# Side-chain replacements in an antibody Fv against a ferredoxin domain

The target was a 4Fe-4S ferredoxin iron-sulfur binding domain protein from Thermoprotei: MEPRAEATRCVHCGFCEMVCPTYRLYRMRHYGPRGRLHIIANSDGLLSGEAYRSVMTCLACGACDTQCPAGIKIAEVIRGFKAELVKRALR

The starting antibody Fv was: VH: QVQLVQSGAEVKKPGSSVKVSCKASGYTFKNSSIHWVRQAPGQGLEWIGYIFPYFDHTEYNQKFKDKATITADESTNTAYMELSSLRSEDTAVYYCARERDALDYWGQGTLVTVSS VL: DIQMTQSPSTLSASVGDRVTITCSASSSIDYVHWYQQKPGKAPKLLIYTASRLASGVPARFSGSGSGTEFTLTISSLQPDDFATYYCHQDYSEPFTFGQGTKVEVK

Structure prediction before any mutation:
């Protein structure tokens, strides 16, 4: 799957934030699934700073996948994007 | 077309309470949070809190935690905010707004006037 | 709490002018939105997530910025654009607004 195309399907409803462990702990968009999808959808290159931390702190627990009304497999999207970052670093 | 329609203006005495309603239409009510924002006369905007009806989840600005109670009724697609122990400083226009990344649709506002 | 500070507080401009309003956050954030409010009316969303144009908003409105500095730009001011503008962050609770910038006729 192409992570950016899949992330663009987000309807911005916030369902996923209500079940995300990192969002519930920090109450910050960067530590929630839709914030991570936003970063992925708008990325044209390498991540740095807070954007990188946002994506990399995802626990990959999959709780958000069960709540997404658009049917996005958010954990898979984030894993796919992390793999793209690794591929770019090895070039 | 998303629409939020609020209840009419209220004039209240100090110490009383008021319950403002916000009826939603044009979208699936339970699937988006409804935020409450106030604006005192001639002042800026201040966030009060929200409810996410699907989860029956509320969050409040600490400033309003003991002042406001936000609820929702899914059977009528209506959110409510009750303000208790009203004081003159609570005089403001109170807005409800739907959230999808930002507050994309707003109610028309409800003026609550507290005078003694 | 994240404070949002707008500059200027009041701006006098003429139809056709390029108008720029800035919003400074007290710490680095990413989720800033801009609203327009006319007297007696509810705020209207213009820009979300710093730079994305809301549906139905004219292309003369644009937003930019990251970190602590964000801008709203009106490329050619129209009569309908005389209003008060607010920035807003929903990055971290409690969510906060800037104090507003009134754009008025020169």
């Amino acid at each position: 799957m192409e992570p950016r195309a899949e992330a663009t399907r987000c309807v911005h409803c916030g369902f996923c934030e209500m079940v995300c462990p990192t969002y519930r702990l920090y109450r910050m968009r960067h530590y929630g699934p839709r914030g991570r999808l936003h970063i992925i959808a708008n990325s044209d290159g390498l991540l740095s700073g807070e954007a990188y931390r946002s994506v990399m702190t995802c626990l990959a627990c999959g709780a958000c996948d069960t709540q997404c009304p658009a049917g996005i497999k958010i954990a898979e999207v984030i894993r796919g994007f992390k793999a793209e970052l690794v591929k770019r670093a090895l070039r | 077309q998303v629409q939020l329609v609020q209840s009419g203006a209220e004039v209240k005495k100090p110490g009383s309470s008021v319950k403002v309603s916000c009826k939603a239409s044009g979208y699936t009510f339970k699937n988006s949070s409804i935020h409450w924002v106030r604006q005192a006369p001639g002042q800026g905007l201040e966030w009060i809190g929200y409810i996410f009806p699907y989860f029956d989840h509320t969050e409040y600005n600490q400033k309003f935690k003991d002042k406001a109670t936000i609820t929702a009724d899914e059977s009528t697609n209506t959110a409510y905010m009750e303000l208790s122990s009203l004081r003159s400083e609570d005089t403001a226009v109170y807005y409800c707004a739907r959230e999808r990344d930002a507050l994309d649709y707003w109610g028309q506002g409800t003026l609550v006037t507290v005078s003694s | 709490d994240i404070q949002m500070t707008q500059s200027p507080s009041t701006l006098s401009a003429s139809v056709g002018d390029r108008v720029t309003i800035t919003c400074s956050a007290s710490s680095s954030i990413d989720y800033v939105h801009w609203y327009q409010q006319k007297p007696g009316k509810a705020p209207k969303l213009l820009i979300y997530t710093a730079s994305r144009l809301a549906s139905g908003v004219p292309a003369r409105f644009s937003g930019s910025g990251s970190g602590t500095e964000f801008t709203l730009t009106i490329s050619s001011l129209q009569p309908d654009d005389f209003a008060t503008y607010y920035c807003h962050q929903d990055y971290s609770e409690p969510f906060t607004f800037g104090q507003g910038t009134k754009v008025e006729v020169k």

The site included a nonpolar patch at G14, F15 and M18, the arginines R27, R29 and R34, and the histidines H12, H30 and H38. Binder residues are marked VH or VL and numbered sequentially along each chain; unmarked residues belong to the target. Every structure and outcome here reflects a model's prediction, and none was measured in a laboratory. Each round was compared with the working design, the best found up to that point.

Round 1. VL Y91D replaced a CDR-L3 tyrosine that lay against M28 and H30 and hydrogen-bonded to H30 and the R29 backbone. Binding would probably be unaffected, and the working design stood. Aspartate lost the packing but kept the hydrogen bonds, while VL Y31 reached G35. The ring therefore seemed dispensable.

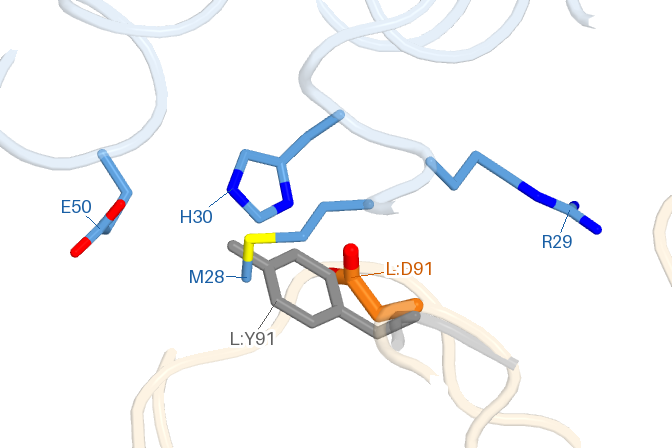
VL Y91D near M28, R29 and H30, with the old side chain gray, the new one orange and target residues blue. These views use one predicted model apiece and draw its polar contacts as dashes; the text goes by what most predictions agree on, which may be fewer bonds.

Round 2. VL T49S removed a methyl group from a CDR-L2 threonine resting on H38. The variant was expected to bind about as well as the working design and was not kept. Serine only grazed H38, and VL Y91 lost its hydrogen bond to H30; neither change apparently mattered much.

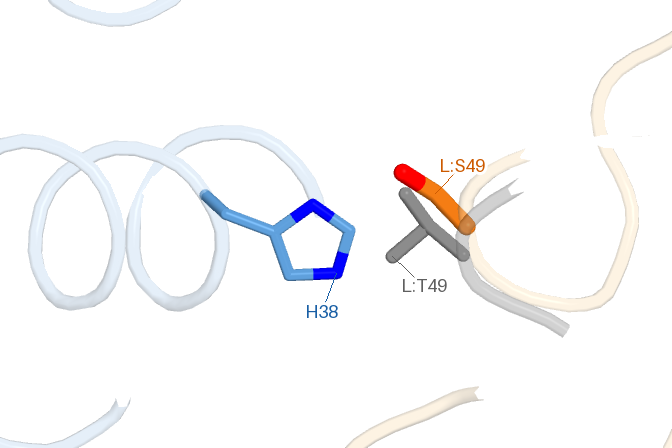
VL T49S beside H38.

Round 3. VH N31Y replaced a CDR-H1 asparagine touching F15. The Fv was predicted to bind better, and this variant became the working design. Tyrosine also met F15, while VH Y50 gained contact with M18 and VL T49 left H38. An aromatic ring plausibly covered the phenylalanine better than a small amide had.

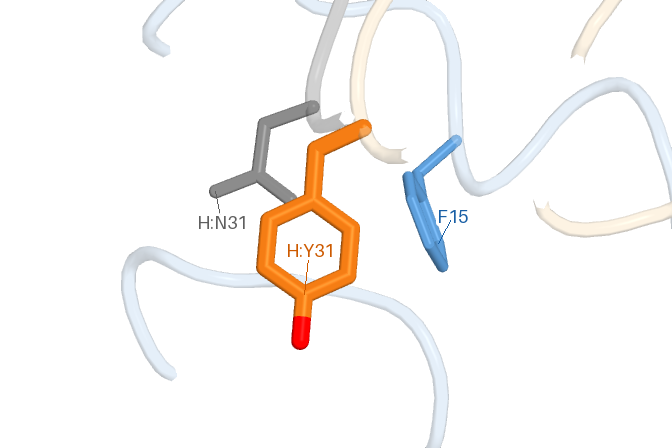
VH N31Y beside F15.

Round 4. VH S33Y enlarged a CDR-H1 serine that had no persistent target contact. Predicted binding was essentially unchanged, so serine stayed. Tyrosine reached G14 and M18 and hydrogen-bonded to E17. However, VH Y50 left M18, the salt bridge from VH D101 to R29 broke, and VL D30 lost its hydrogen bond to H30. Gains and losses may have canceled.

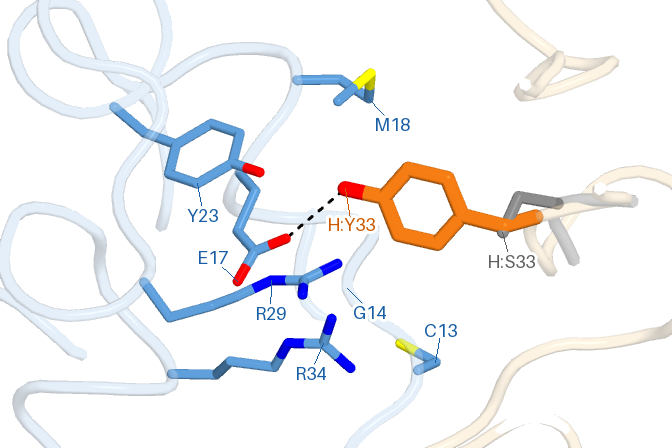
VH S33Y among G14, E17, M18 and neighboring target residues.

Round 5. VH D101G removed a CDR-H3 side chain that lay against H12 and formed a salt bridge with R29. The variant was expected to bind far less tightly and was discarded. The model could not place the Fv reliably, leaving no contacts to interpret. Losing a carboxylate beside basic residues, and perhaps loosening the loop, could account for this.

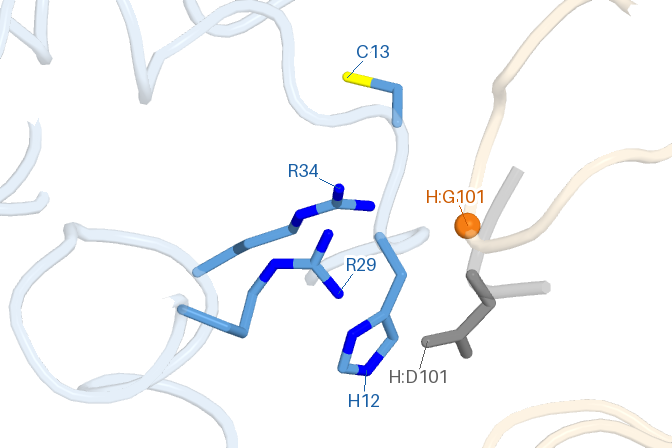
VH D101G near H12, R29 and R34.

Round 6. VH E59I replaced a CDR-H2 glutamate that lay along R27 and paired with its charge. The Fv was predicted to bind much worse, so glutamate stayed. No dependable binding geometry emerged. Isoleucine could not offset the arginine's charge, which was the likely problem.

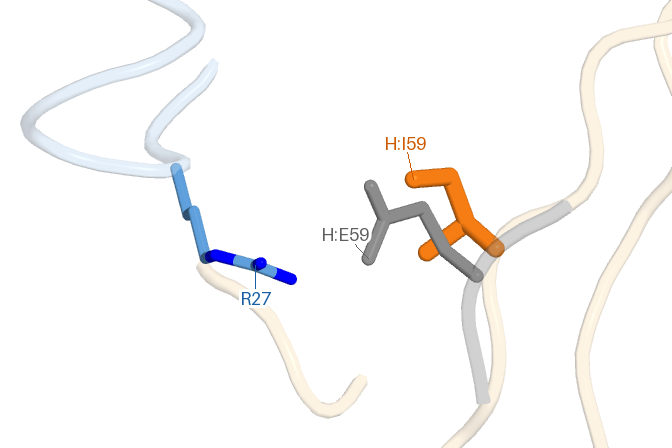
VH E59I beside R27.

Round 7. VH F52V shrank a CDR-H2 phenylalanine spanning G14, F15 and M18. Binding would probably be severely compromised, and the replacement was dropped. The modelled arrangement was too uncertain to read, but valine was presumably too short to cover the patch.

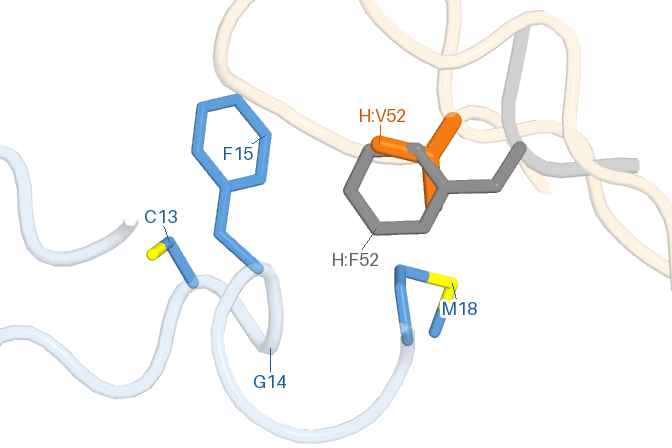
VH F52V near G14, F15 and M18.

Round 8. VL E93I replaced a CDR-L3 glutamate that held R27 through packing, a backbone hydrogen bond and a salt bridge. The variant was expected to bind far more weakly and was set aside. Isoleucine kept the packing and backbone bond but lacked the salt bridge; VL S92 gained contact with M28, and VL D30 lost its packing against H30. Together with round 6, this suggested that R27 favored acidic partners.

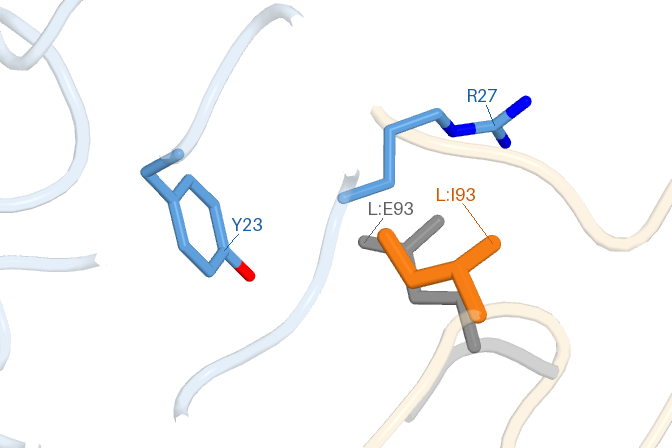
VL E93I near Y23 and R27.

Round 9. VL Y31Q replaced a CDR-L1 tyrosine nestled against R29, H30 and H38. Much worse binding was predicted, and tyrosine was retained. The model found no convincing placement for the variant. A flexible glutamine probably could not supply the flat face that arginine and histidine side chains often lie against.

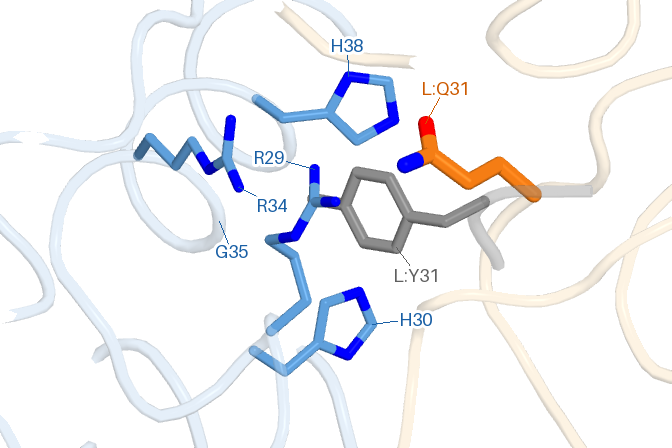
VL Y31Q, laid onto the earlier design's pose, near R29, H30 and H38.

Round 10. VH F55Y added a hydroxyl to a CDR-H2 ring touching F15 and M18. Binding would probably be improved, and the replacement entered the working design. Tyrosine preserved that packing, extended it to V19, and hydrogen-bonded to Q67 and the F15 backbone. The hydroxyl apparently found polar partners at the rim of the nonpolar patch.

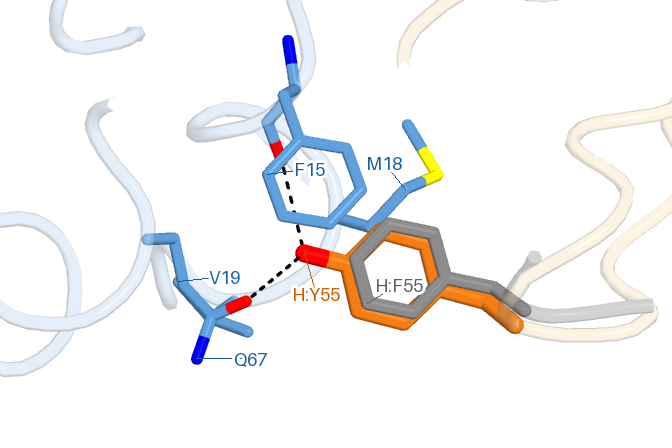
VH F55Y among F15, M18, V19 and Q67.

Round 11. VL D90S neutralized a CDR-L3 aspartate that formed a salt bridge with R29. The variant was expected to bind far more tightly and became the working design. The serine position made a backbone-mediated hydrogen bond with R29. VH D101 gave up its bonds to R29 for a hydrogen bond to H12 and a salt bridge with R34, and VL T49 returned to H38. Removing a charge may have relieved crowding of acids around R29 and let CDR-H3 settle more favorably.

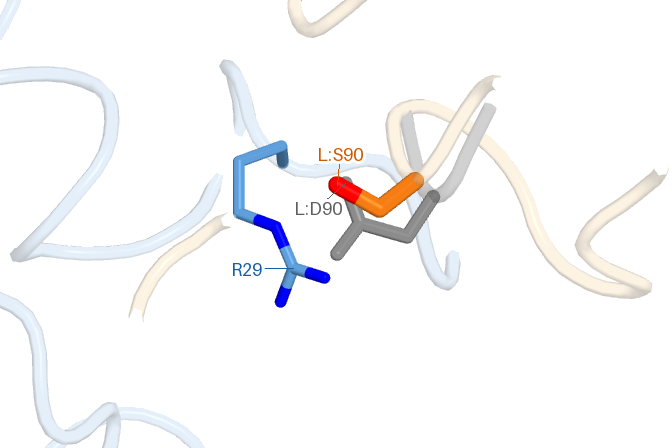
VL D90S beside R29.

Round 12. VL F95Y added a hydroxyl to a CDR-L3 ring that only brushed Y23 and R29. The Fv was predicted to bind about equally well, so phenylalanine stayed. Tyrosine hydrogen-bonded to both residues, but VL E93 lost its hydrogen bond to Y23 and salt bridge with R27, and VH E59 no longer lay along R27. The new bonds seemed merely to compensate for the old.

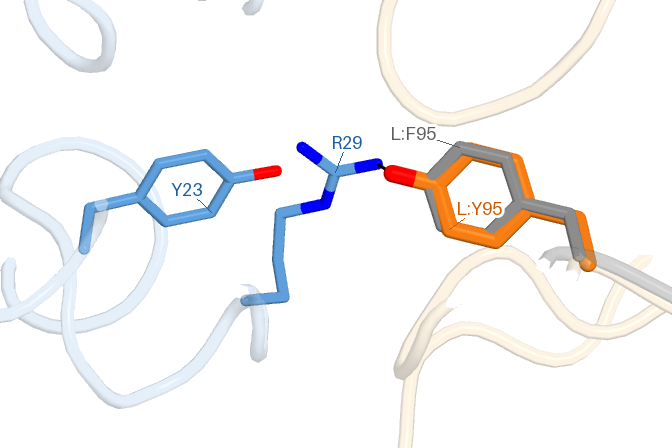
VL F95Y near Y23 and R29.

Round 13. VH F52L substituted leucine for the ring covering G14, F15 and M18. Predicted binding fell sharply, and the working design stood. Leucine reached F15 and M18 but missed G14, and VH E59 lost its packing against R27. Nonpolar character alone was apparently insufficient without the flat ring.

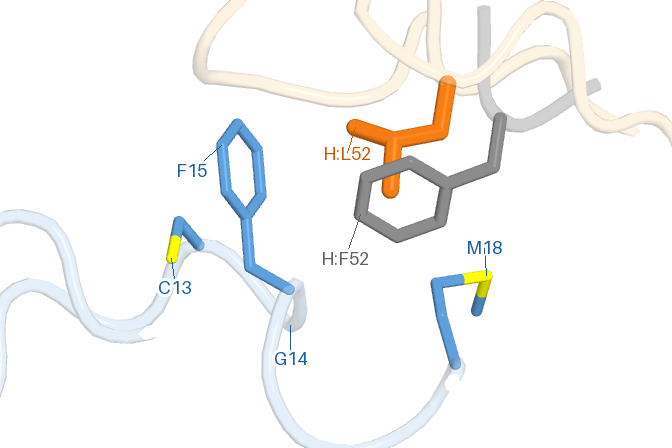
VH F52L near G14, F15 and M18.

Round 14. VH F52V again replaced the ring over G14, F15 and M18, now in a design carrying VH F55Y and VL D90S. The variant was expected to bind less tightly and was not kept. Valine touched only M18, while VH Y55 and VH D101 lost hydrogen bonds to the backbones of F15 and H12, respectively. Poor coverage was again the likely cause, although the contacts did not explain why the penalty was smaller than for leucine.

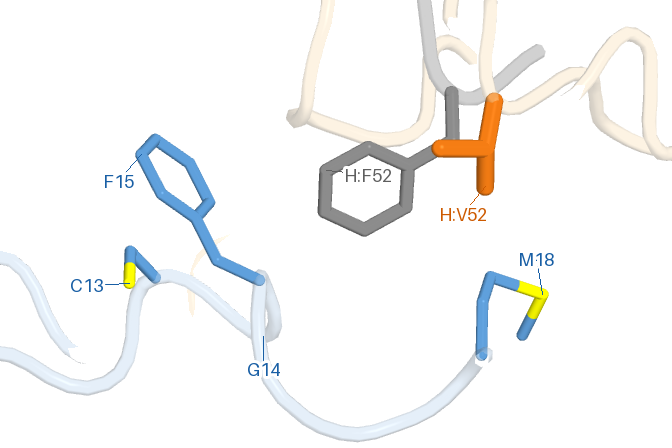
VH F52V beside G14, F15 and M18.

Round 15. VH D101S replaced the aspartate that now lay against H12, hydrogen-bonded to it and paired with R34. The Fv was predicted to bind much worse, so aspartate remained. Serine scarcely reached H12 and made no salt bridge, and VL E93 lost its hydrogen bond to Y23. Since glycine had also fared badly, the position probably needed the carboxylate.

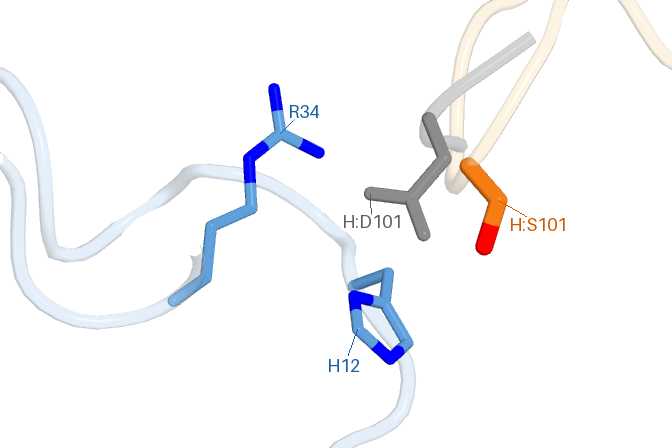
VH D101S near H12 and R34.

Round 16. VH Y55M replaced the tyrosine that covered F15, M18 and V19 and hydrogen-bonded to Q67 and the F15 backbone. Binding would probably be greatly compromised, and tyrosine was kept. Methionine retained the packing partners but lost the hydrogen bonds. Elsewhere, VH E99 gained a salt bridge with R29, and VL D30 lost a hydrogen bond to H38. As in round 10, the hydroxyl seemed valuable, though the rigid ring may also have contributed.

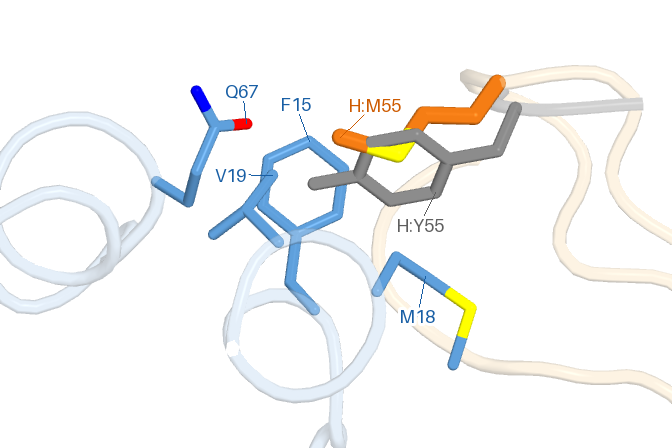
VH Y55M among F15, M18, V19 and Q67.

The best design emerged from round 11 and carried VH N31Y/VH F55Y/VL D90S. Its interface was modelled with confidence, and it was predicted to bind far better than the starting Fv. Its sequence was: VH: QVQLVQSGAEVKKPGSSVKVSCKASGYTFKYSSIHWVRQAPGQGLEWIGYIFPYYDHTEYNQKFKDKATITADESTNTAYMELSSLRSEDTAVYYCARERDALDYWGQGTLVTVSS VL: DIQMTQSPSTLSASVGDRVTITCSASSSIDYVHWYQQKPGKAPKLLIYTASRLASGVPARFSGSGSGTEFTLTISSLQPDDFATYYCHQSYSEPFTFGQGTKVEVK

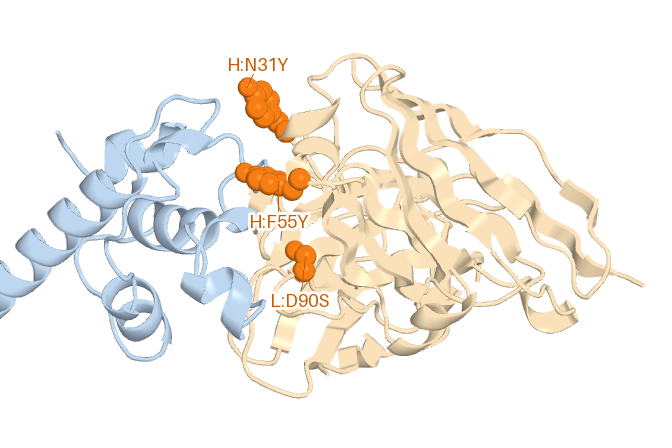
The final complex, with the target pale blue, the binder pale orange and side chains that differ from the start as orange spheres.

Against this target, the predictions favored aromatic side chains over the patch around F15: tyrosine at VH 31, phenylalanine at VH 52, and tyrosine at VH 55, where a hydroxyl could reach Q67 and the F15 backbone. They also favored tyrosine at VL 31, against R29 and H38. Acids were preferred at VH 59 and VL 93, facing R27, and at VH 101, facing H12 and R34. Charge pairing depended on position, however, since VL 90 beside R29 did much better as a neutral serine.

The replacements to avoid were those that traded the rings at VH 52, VH 55 or VL 31 for nonaromatic side chains, or neutralized VH E59, VH D101 or VL E93. VL 49 and VL 91 tolerated the smaller residues tried, while new hydrogen bonds from VH 33 or VL 95 displaced existing contacts and brought no predicted gain.